Side-chain recognition between a minibinder and a Kocuria DUF3800 protein

The target is a DUF3800 domain-containing protein from Kocuria.

Target sequence: MSSTQRSSRPLHLPAGTRTSTLFMDESGSKGSGGNFFVLAAIKTGDPDALSRNMKSIRDEFRFHKEEFKFNAVSKNTFGAYKAIIDMLEASGAQIGASIIDKDVHDPFNGRDQWEGHAWISAALIKGLATRNELLTVLCDGISVPKGISYGNEVQRKVNGSFRNTRLASVVSLDSCTCDGLQLADIVAGAIHHSRRGTSVDNFKAQLSRYVRRTFDLDNFNDQRSSRVNIRTILAPQV

Starting binder sequence: SAAYQLLRRLLRQLLFLLRQLGLPTSDKPPEEMTEEEMEEDIARISEENGGAFDSIINAFRSVMEAINQ

The two are predicted to dock like this:
Amino acid sequence: MSSTQRSSRPLHLPAGTRTSTLFMDESGSKGSGGNFFVLAAIKTGDPDALSRNMKSIRDEFRFHKEEFKFNAVSKNTFGAYKAIIDMLEASGAQIGASIIDKDVHDPFNGRDQWEGHAWISAALIKGLATRNELLTVLCDGISVPKGISYGNEVQRKVNGSFRNTRLASVVSLDSCTCDGLQLADIVAGAIHHSRRGTSVDNFKAQLSRYVRRTFDLDNFNDQRSSRVNIRTILAPQV
Amino acid sequence: SAAYQLLRRLLRQLLFLLRQLGLPTSDKPPEEMTEEEMEEDIARISEENGGAFDSIINAFRSVMEAINQ
């Protein structure tokens, strides 16, 4: 019962708090057994600079109106894809991912799809939050029942885990208008492709390797550094 | 002051977000804008879109009011 008020403690946001933007997107679909679901995020303290750099690359490669998507990479576009990955690494942005092996743990089983997604999103955001940092999250639209705000549910799950506000807002955007979401799509796709383990050396495989090598990673297995935080979510103990 | 700089960062983040959601009302980069200019753009965006973004604006206003300095 939430009607009992504990409003005597004011909310506090220390003046030295840093601000960051997360762009989140997922990769993975239900298919033959062994499929992974990947939720990836790109965290940056300067989303305006990221947008300016993306525009510059779009101008250079005459990639003005097209959406960058991992699954759309081709011979003719590969140079532009490499350039935006080079830019992303050079920007100092951080990469995070939560990986679900549906054969081991399916967080959507026994839940509405949006609830499982919100739980995974909250877990990823919490894994990327640092002290004295306020986050704003941009993500693609998620279908929810009438009267439910996906963003509010994620925000509540994240802020409920901390004694202060860590998440200012979660906003759904169309990825075609948001360069950061397109970068997140590529990162999610690269990780998903690698974990799936196909032997076909197509342009998707080459892009996945390029993302990995550009961030100086031996693989996309679980790891944590100042630039990369990848975590496989396992079945909870009962 | 550190509080003022945090306020400016939050306004820049809000303006960035609103520009991603709607048409910008200014071509000036947010890092070159004064607090007053950013507030004017936020207000214009809200009015021109019939308050469609007010829930987001109010969420940031609540965060700004929580600044400890």

All structures and binding effects described here are predicted by computation, and none has been measured.

The first design carries Phe16Val and ranks lower than the starting binder, which remains the current lead. Phe16, in the binder's first helix, rests against target Phe23, Pro47 and Asp48. With valine, the model finds no reliable binding arrangement. A short, branched side chain probably cannot cover the surface that the aromatic ring spans.

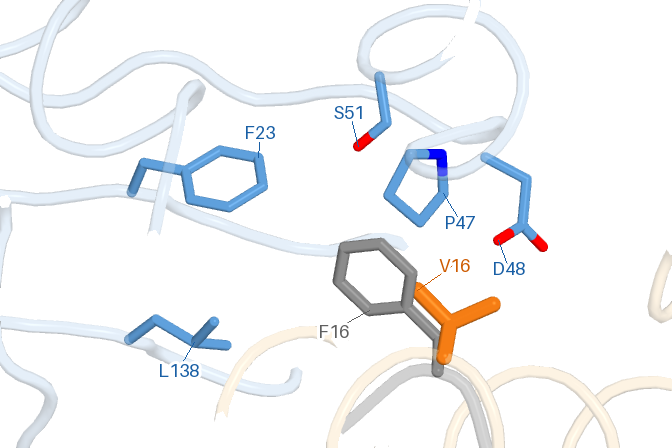
Phe16Val, laid onto the starting pose near target Phe23, Pro47 and Asp48, with the old side chain gray, the new one orange and target residues blue. Each close-up shows one of several predicted models, with close polar atoms joined by dashes; the text goes by what most predictions agree on, which may be fewer bonds.

Leu6Ser/Gln20His/Ile67Leu is predicted to bind more weakly than the current lead. Leu6, in the first helix, lies against target Leu13, Ala15 and Thr17. Gln20, farther along, only grazes target Ser51, Leu173, Thr177 and Cys178, and Ile67 in the binder's tail just reaches target Leu13. The variant cannot be placed with confidence. Loss of the leucine's nonpolar surface is a plausible cause, but the three mutations cannot be judged separately.

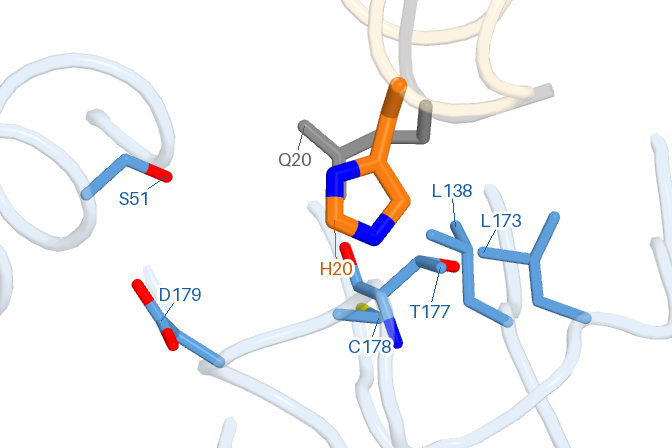
Gln20His, laid onto the starting pose near target Ser51, Leu173, Thr177 and Cys178.

The calculation disfavors Arg9Gln. From the first helix, Arg9 donates a hydrogen bond to the backbone of target Thr17, in a loop near the start of the target chain. Glutamine can also donate hydrogen bonds, but it is shorter and uncharged, and may not reach as well. No dependable model of the complex emerges.

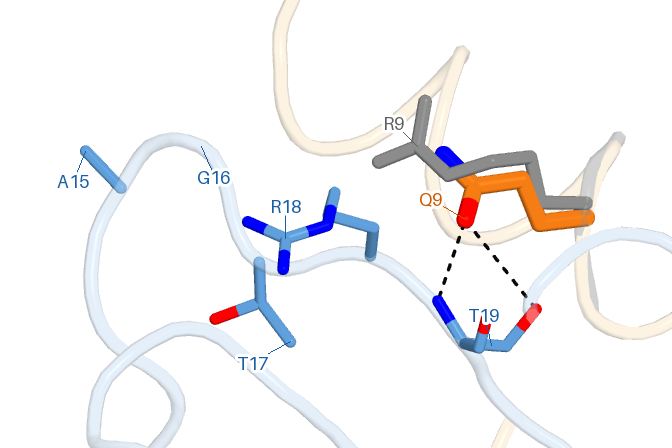
Arg9Gln beside the target segment from Ala15 to Thr19.

Ala3Lys/Arg9Met/Asp54Ala is less likely to bind, by the model, and its placement is uncertain. In the current lead, Ala3 brushes target Ala15, while Asp54 in the third helix has no lasting partner on the target. Methionine keeps much of arginine's length but cannot donate the hydrogen bond to target Thr17. That loss may matter, although the accompanying mutations could also contribute.

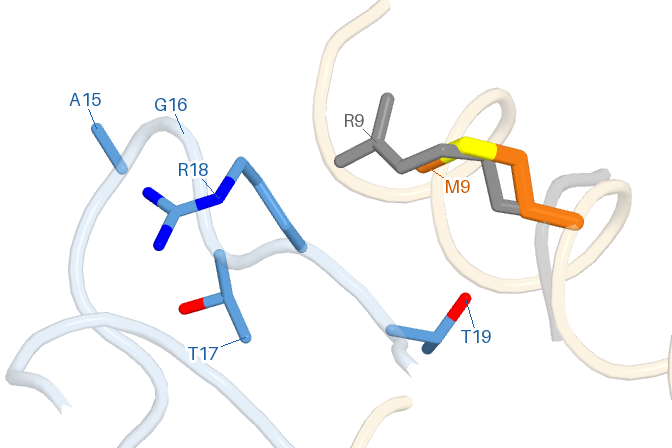
Arg9Met beside target Ala15, Gly16, Thr17, Arg18 and Thr19.

Phe16Ser is predicted to impair binding and leaves the binder without a convincing position. Serine is small and polar, and offers little to replace the ring's contact with target Phe23, Pro47 and Asp48. Together with the valine result, this suggests that the site needs a large nonpolar surface.

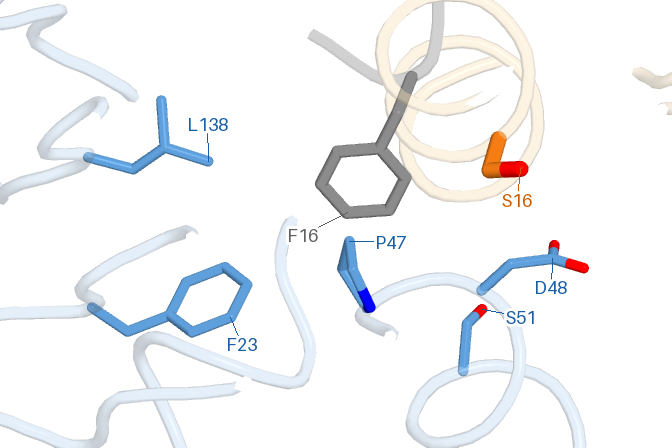
Phe16Ser with target Phe23, Pro47 and Asp48.

With Asn68Gln, the design ranks lower and its binding geometry is unresolved. Asn68, in the tail, forms a main-chain hydrogen bond with the main chain of target Leu13. Glutamine has the same backbone atoms, so this contact does not explain the result.

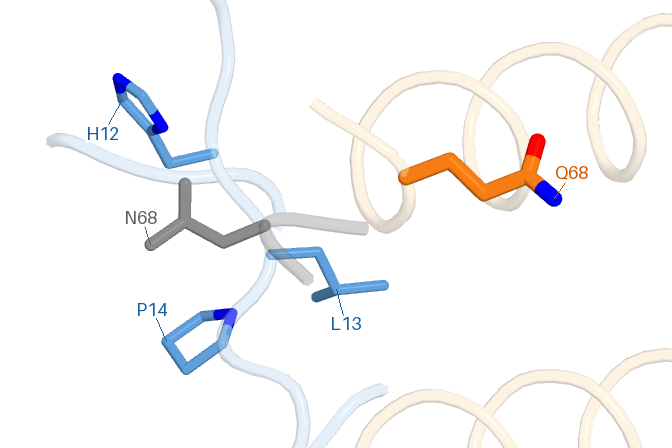
Asn68Gln, laid onto the starting pose next to target His12, Leu13 and Pro14.

Arg9Lys is predicted to weaken binding, again with no trustworthy arrangement of the two proteins. Lysine preserves the positive charge, so charge alone appears insufficient at the target's Thr17 backbone. Glutamine, methionine and lysine all lack arginine's long reach combined with a flat, hydrogen-donating guanidinium group, which may be what this loop prefers.

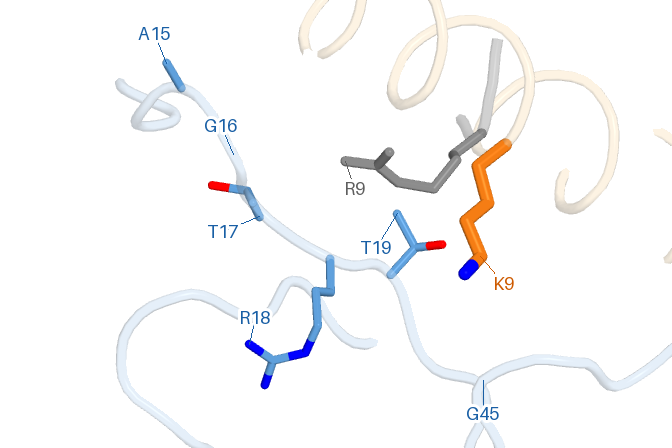
Arg9Lys near target Ala15, Thr17 and Thr19.

Glu31Gln is disfavored by the calculation. Glu31, in the loop after the first helix, forms a salt bridge with target Arg52 but also lies close to the like charge of target Asp48. A neutral amide would remove both the attraction and the repulsion. The variant is not confidently docked, which suggests that the salt bridge is worth more than the repulsion costs.

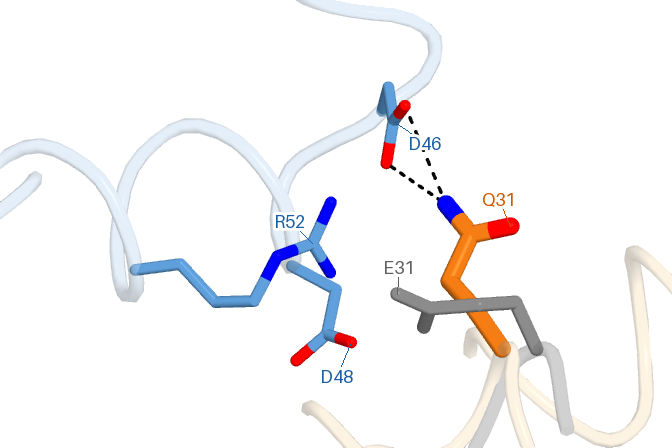
Glu31Gln with target Asp46, Asp48 and Arg52.

The model makes Gln13Asn less likely to bind and settles on no firm placement for it. Gln13, in the middle of the first helix, hydrogen-bonds to Thr21 on a target strand. Asparagine has the same amide on a side chain one carbon shorter, probably too short to reach the same partner.

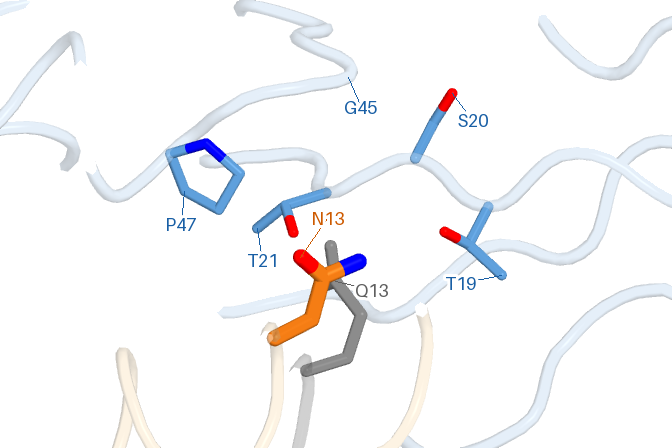
Gln13Asn, laid onto the starting pose beside target Thr19, Ser20 and Thr21.

Ala2Arg ranks below the current lead. Ala2, at the beginning of the first helix, sits against target Ala15. A long, charged side chain may be awkward at this small nonpolar contact, but the modelled complex is too uncertain to show a clash.

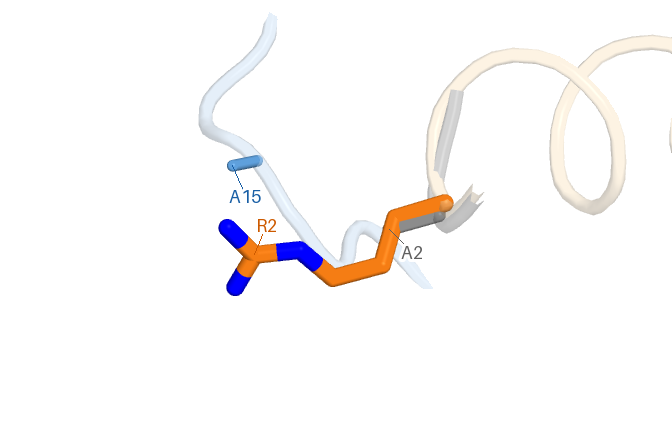
Ala2Arg opposite target Ala15.

For Gln13His, the prediction is weaker binding with no well-defined complex. Histidine can make hydrogen bonds, but its rigid ring holds the polar atoms differently from glutamine's flexible amide. As with asparagine, the likely difficulty is meeting target Thr21 at a suitable distance and angle.

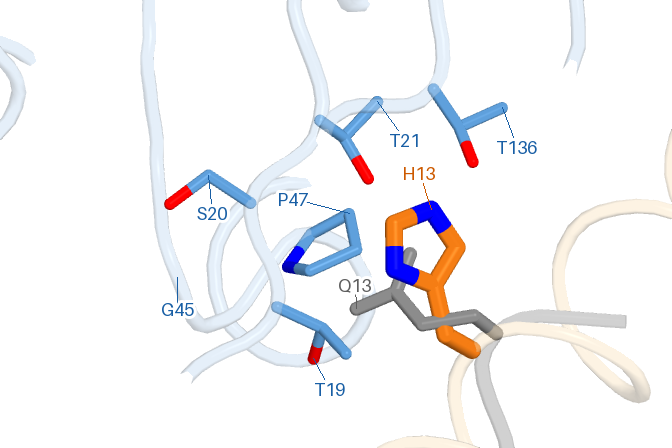
Gln13His among target Thr19, Ser20, Thr21 and Thr136.

Ala59Lys is predicted to bind far more tightly and becomes the current lead. Alanine at this position in the third helix makes only glancing contact with target Ala168. Lysine extends to Asn152 and Gln155 on a target helix and hydrogen-bonds to both. Their amide oxygens are natural acceptors for its ammonium group, and this new polar anchor probably accounts for the gain, despite the loss of contact between binder Leu21 and target Leu173.

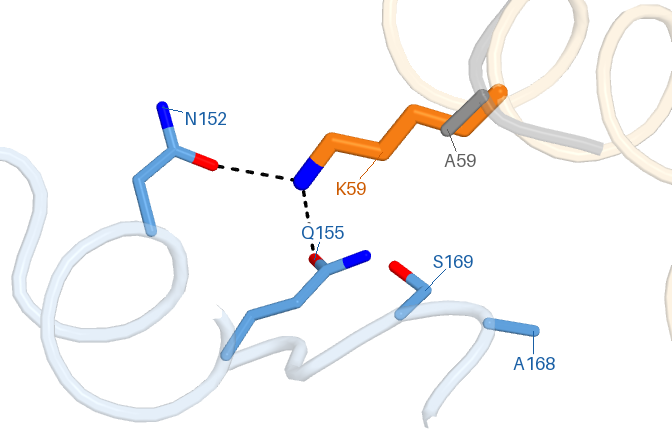
Ala59Lys with target Asn152, Gln155, Ala168 and Ser169.

Leu17Pro/Lys59Ser/Ile67Val ranks far lower than the current lead, and the binder shifts on the target. Pro17 keeps the leucine's contacts with target Leu138 and Val171 and adds Leu173, but proline tends to distort a helix. Ser59 packs against target Ala168 and bonds to its backbone, giving up the links to Asn152 and Gln155. Val67 loses the isoleucine's faint contact with target Leu13.

The shift brings binder Leu10, Gln13 and Phe16 into new contacts with target Leu134, Thr19 and Leu138, respectively. However, binder Ala2 and Leu6 leave target Ala15, and binder Gln20 leaves target Leu138. Helix strain and the missing lysine are both plausible causes, and this design cannot separate them.

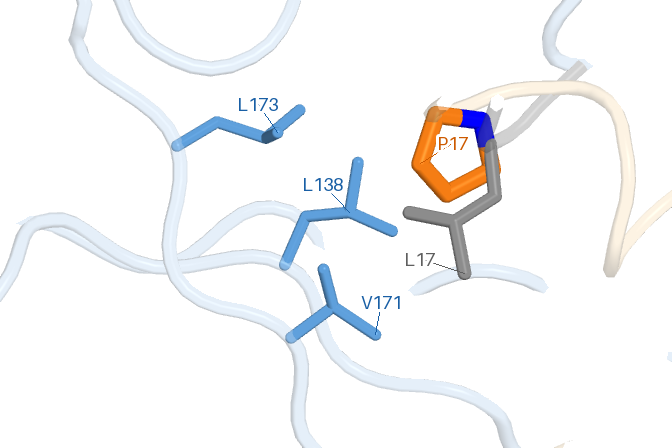
Leu17Pro against target Leu138, Val171 and Leu173.

Gln13His/Gln20Ile/Pro30Lys is strongly disfavored and yields no credible docking. In the current lead, Gln13 lies on target Thr19 and hydrogen-bonds to Thr21, Thr136 and the backbone of Ser20. Binder Gln20 packs against target Leu138 while its backbone bonds to Thr177, and Pro30 in the binder's loop rests on target Asp48. Histidine at position 13 is already disfavored alone in the starting binder, so it is a reasonable suspect, and the effects of the other two mutations remain unknown.

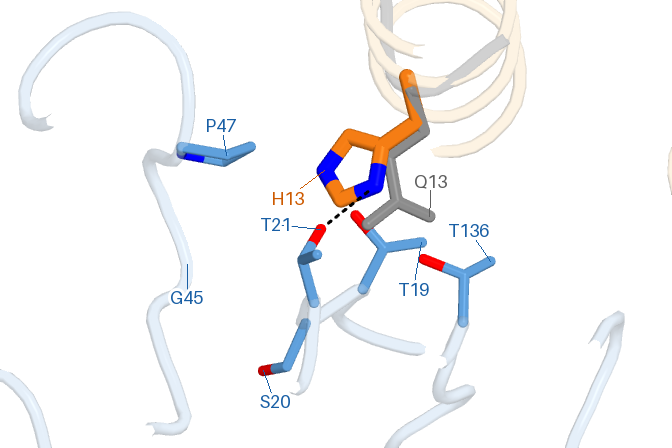
Gln13His with target Thr19, Ser20, Thr21, Pro47 and Thr136.

Val63Leu is predicted to improve binding and is carried forward as the current lead. Valine in the third helix touches target Ala168. Leucine keeps that contact and also reaches target Leu13, bridging two loops that are far apart in sequence. Fuller nonpolar packing is the likely benefit, and leucine also suits a helix better than valine. Elsewhere, binder Gln13 stops packing against target Thr19.

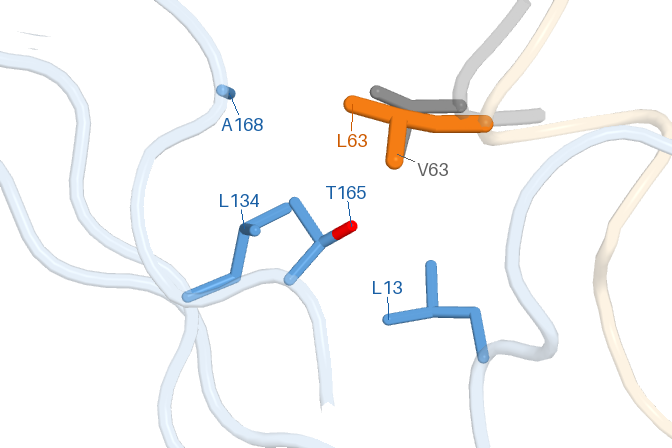
Val63Leu among target Leu13, Leu134, Thr165 and Ala168.

Asn49Gln/Phe60Tyr/Ala66Arg ranks higher and takes over as the current lead. Position 49, in the second helix, has no persistent target contact with either residue. In the third helix, Tyr60 retains the phenylalanine's packing on target Ala168, extends it to Ser169, and hydrogen-bonds to Thr136 and Ser169. A hydroxyl-bearing ring is well matched to these hydroxyl-bearing strand residues.

Ala66 packs against target Leu11 and shares a main-chain hydrogen bond with Leu13. Arg66 keeps that bond, packs against Pro10 instead, and adds hydrogen bonds to the Leu11 backbone, Asn164 and Thr165, while its own backbone bonds to His12. It thus ties two target loops together. Meanwhile, binder Arg9 gains a bond to the target Ala15 backbone, and binder Arg9 and Gln13 both settle on target Thr19. Binder Leu6 loses target Leu13, and binder Gln13 loses its bond to Thr21. Tyrosine and arginine are the likely contributors, but neither is tested alone.

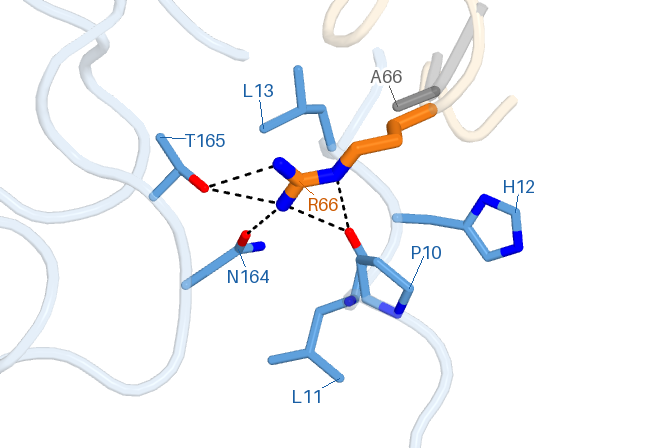
Ala66Arg with target Pro10, Leu11, His12, Leu13, Asn164 and Thr165.

Glu35Pro/Ser55Asp/Ser62Ala ranks about level with the current lead and is not carried forward. Position 35 is in the second helix and positions 55 and 62 are in the third, and none engages the target consistently before or after mutation. Target Asp48 gains a salt bridge with binder Arg19 and loses contact with binder Pro30, with no evident net effect.

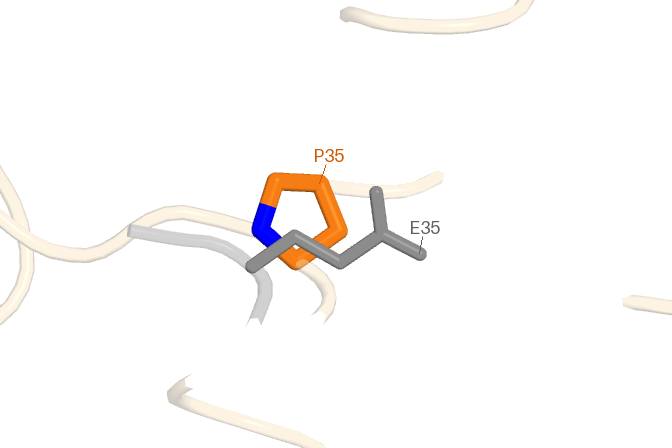
Glu35Pro, with no target residue close enough to be drawn.

Gln5Ala/Glu32Asp/Ile67Val leaves predicted binding essentially unchanged, so the current lead stays. Positions 5 in the first helix and 32 in the following loop have no stable target partner in either form. Valine at position 67, like isoleucine, only skims target His12 and Leu13. These side chains probably contribute too little to the interface for shortening them to matter.

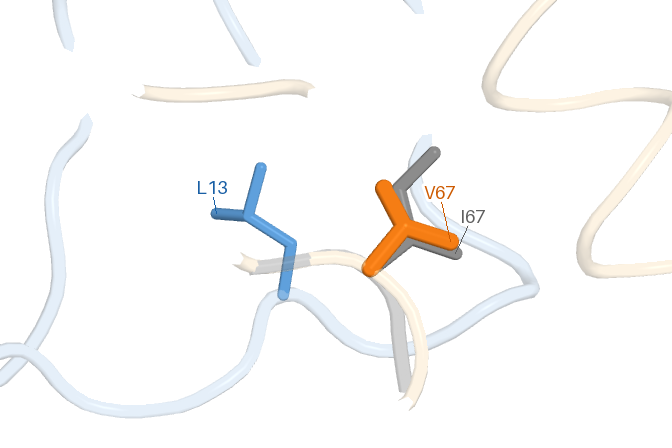
Ile67Val near target Leu13.

The best design overall is therefore the starting binder with Asn49Gln/Ala59Lys/Phe60Tyr/Val63Leu/Ala66Arg. It ranks far higher than the start, and its interface is predicted with confidence.

Final binder sequence: SAAYQLLRRLLRQLLFLLRQLGLPTSDKPPEEMTEEEMEEDIARISEEQGGAFDSIINKYRSLMERINQ

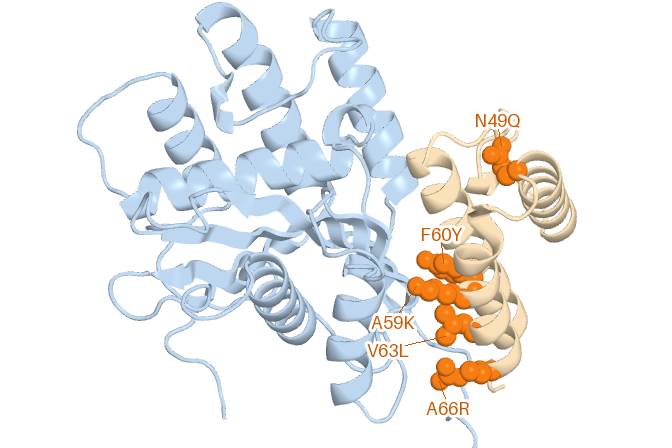
The whole final complex, with the target pale blue, the binder pale orange and the side chains that differ from the start shown as orange spheres.

The predictions favor a binder that holds this target with its first and third helices. On the first, they favor a large ring at position 16 against target Phe23 and Pro47, arginine at 9 for the backbone of Ala15 and Thr17, and glutamine at 13 for the polar strand surface around Ser20 and Thr136. Alanine at 2 and leucine at 6 cover target Ala15, while binder Leu17, Leu21 and Ile56 supply nonpolar contact with the Leu138 and Val171 patch. Charges are complementary, with binder Glu31 facing target Arg52 and binder Arg12, never varied, facing Asp46 and Asp48.

On the third helix, the predictions favor side chains long enough to reach additional partners. The clearest cases are lysine at 59 for target Asn152 and Gln155, and leucine at 63 for the patch around Leu13 and Ala168. Tyrosine at 60 for target Thr136 and Ser169, and arginine at 66 for the loops bearing Leu11 and Asn164, are supported as part of a combined change. The calculations argue against shrinking binder Phe16, replacing Arg9 or Gln13 even with similar residues, neutralizing Glu31, placing arginine at 2, lengthening Asn68 and, less certainly, putting proline within the first helix. They show little preference among the residues tried at positions 5, 32, 35, 55 and 62, which make no lasting contact with the target.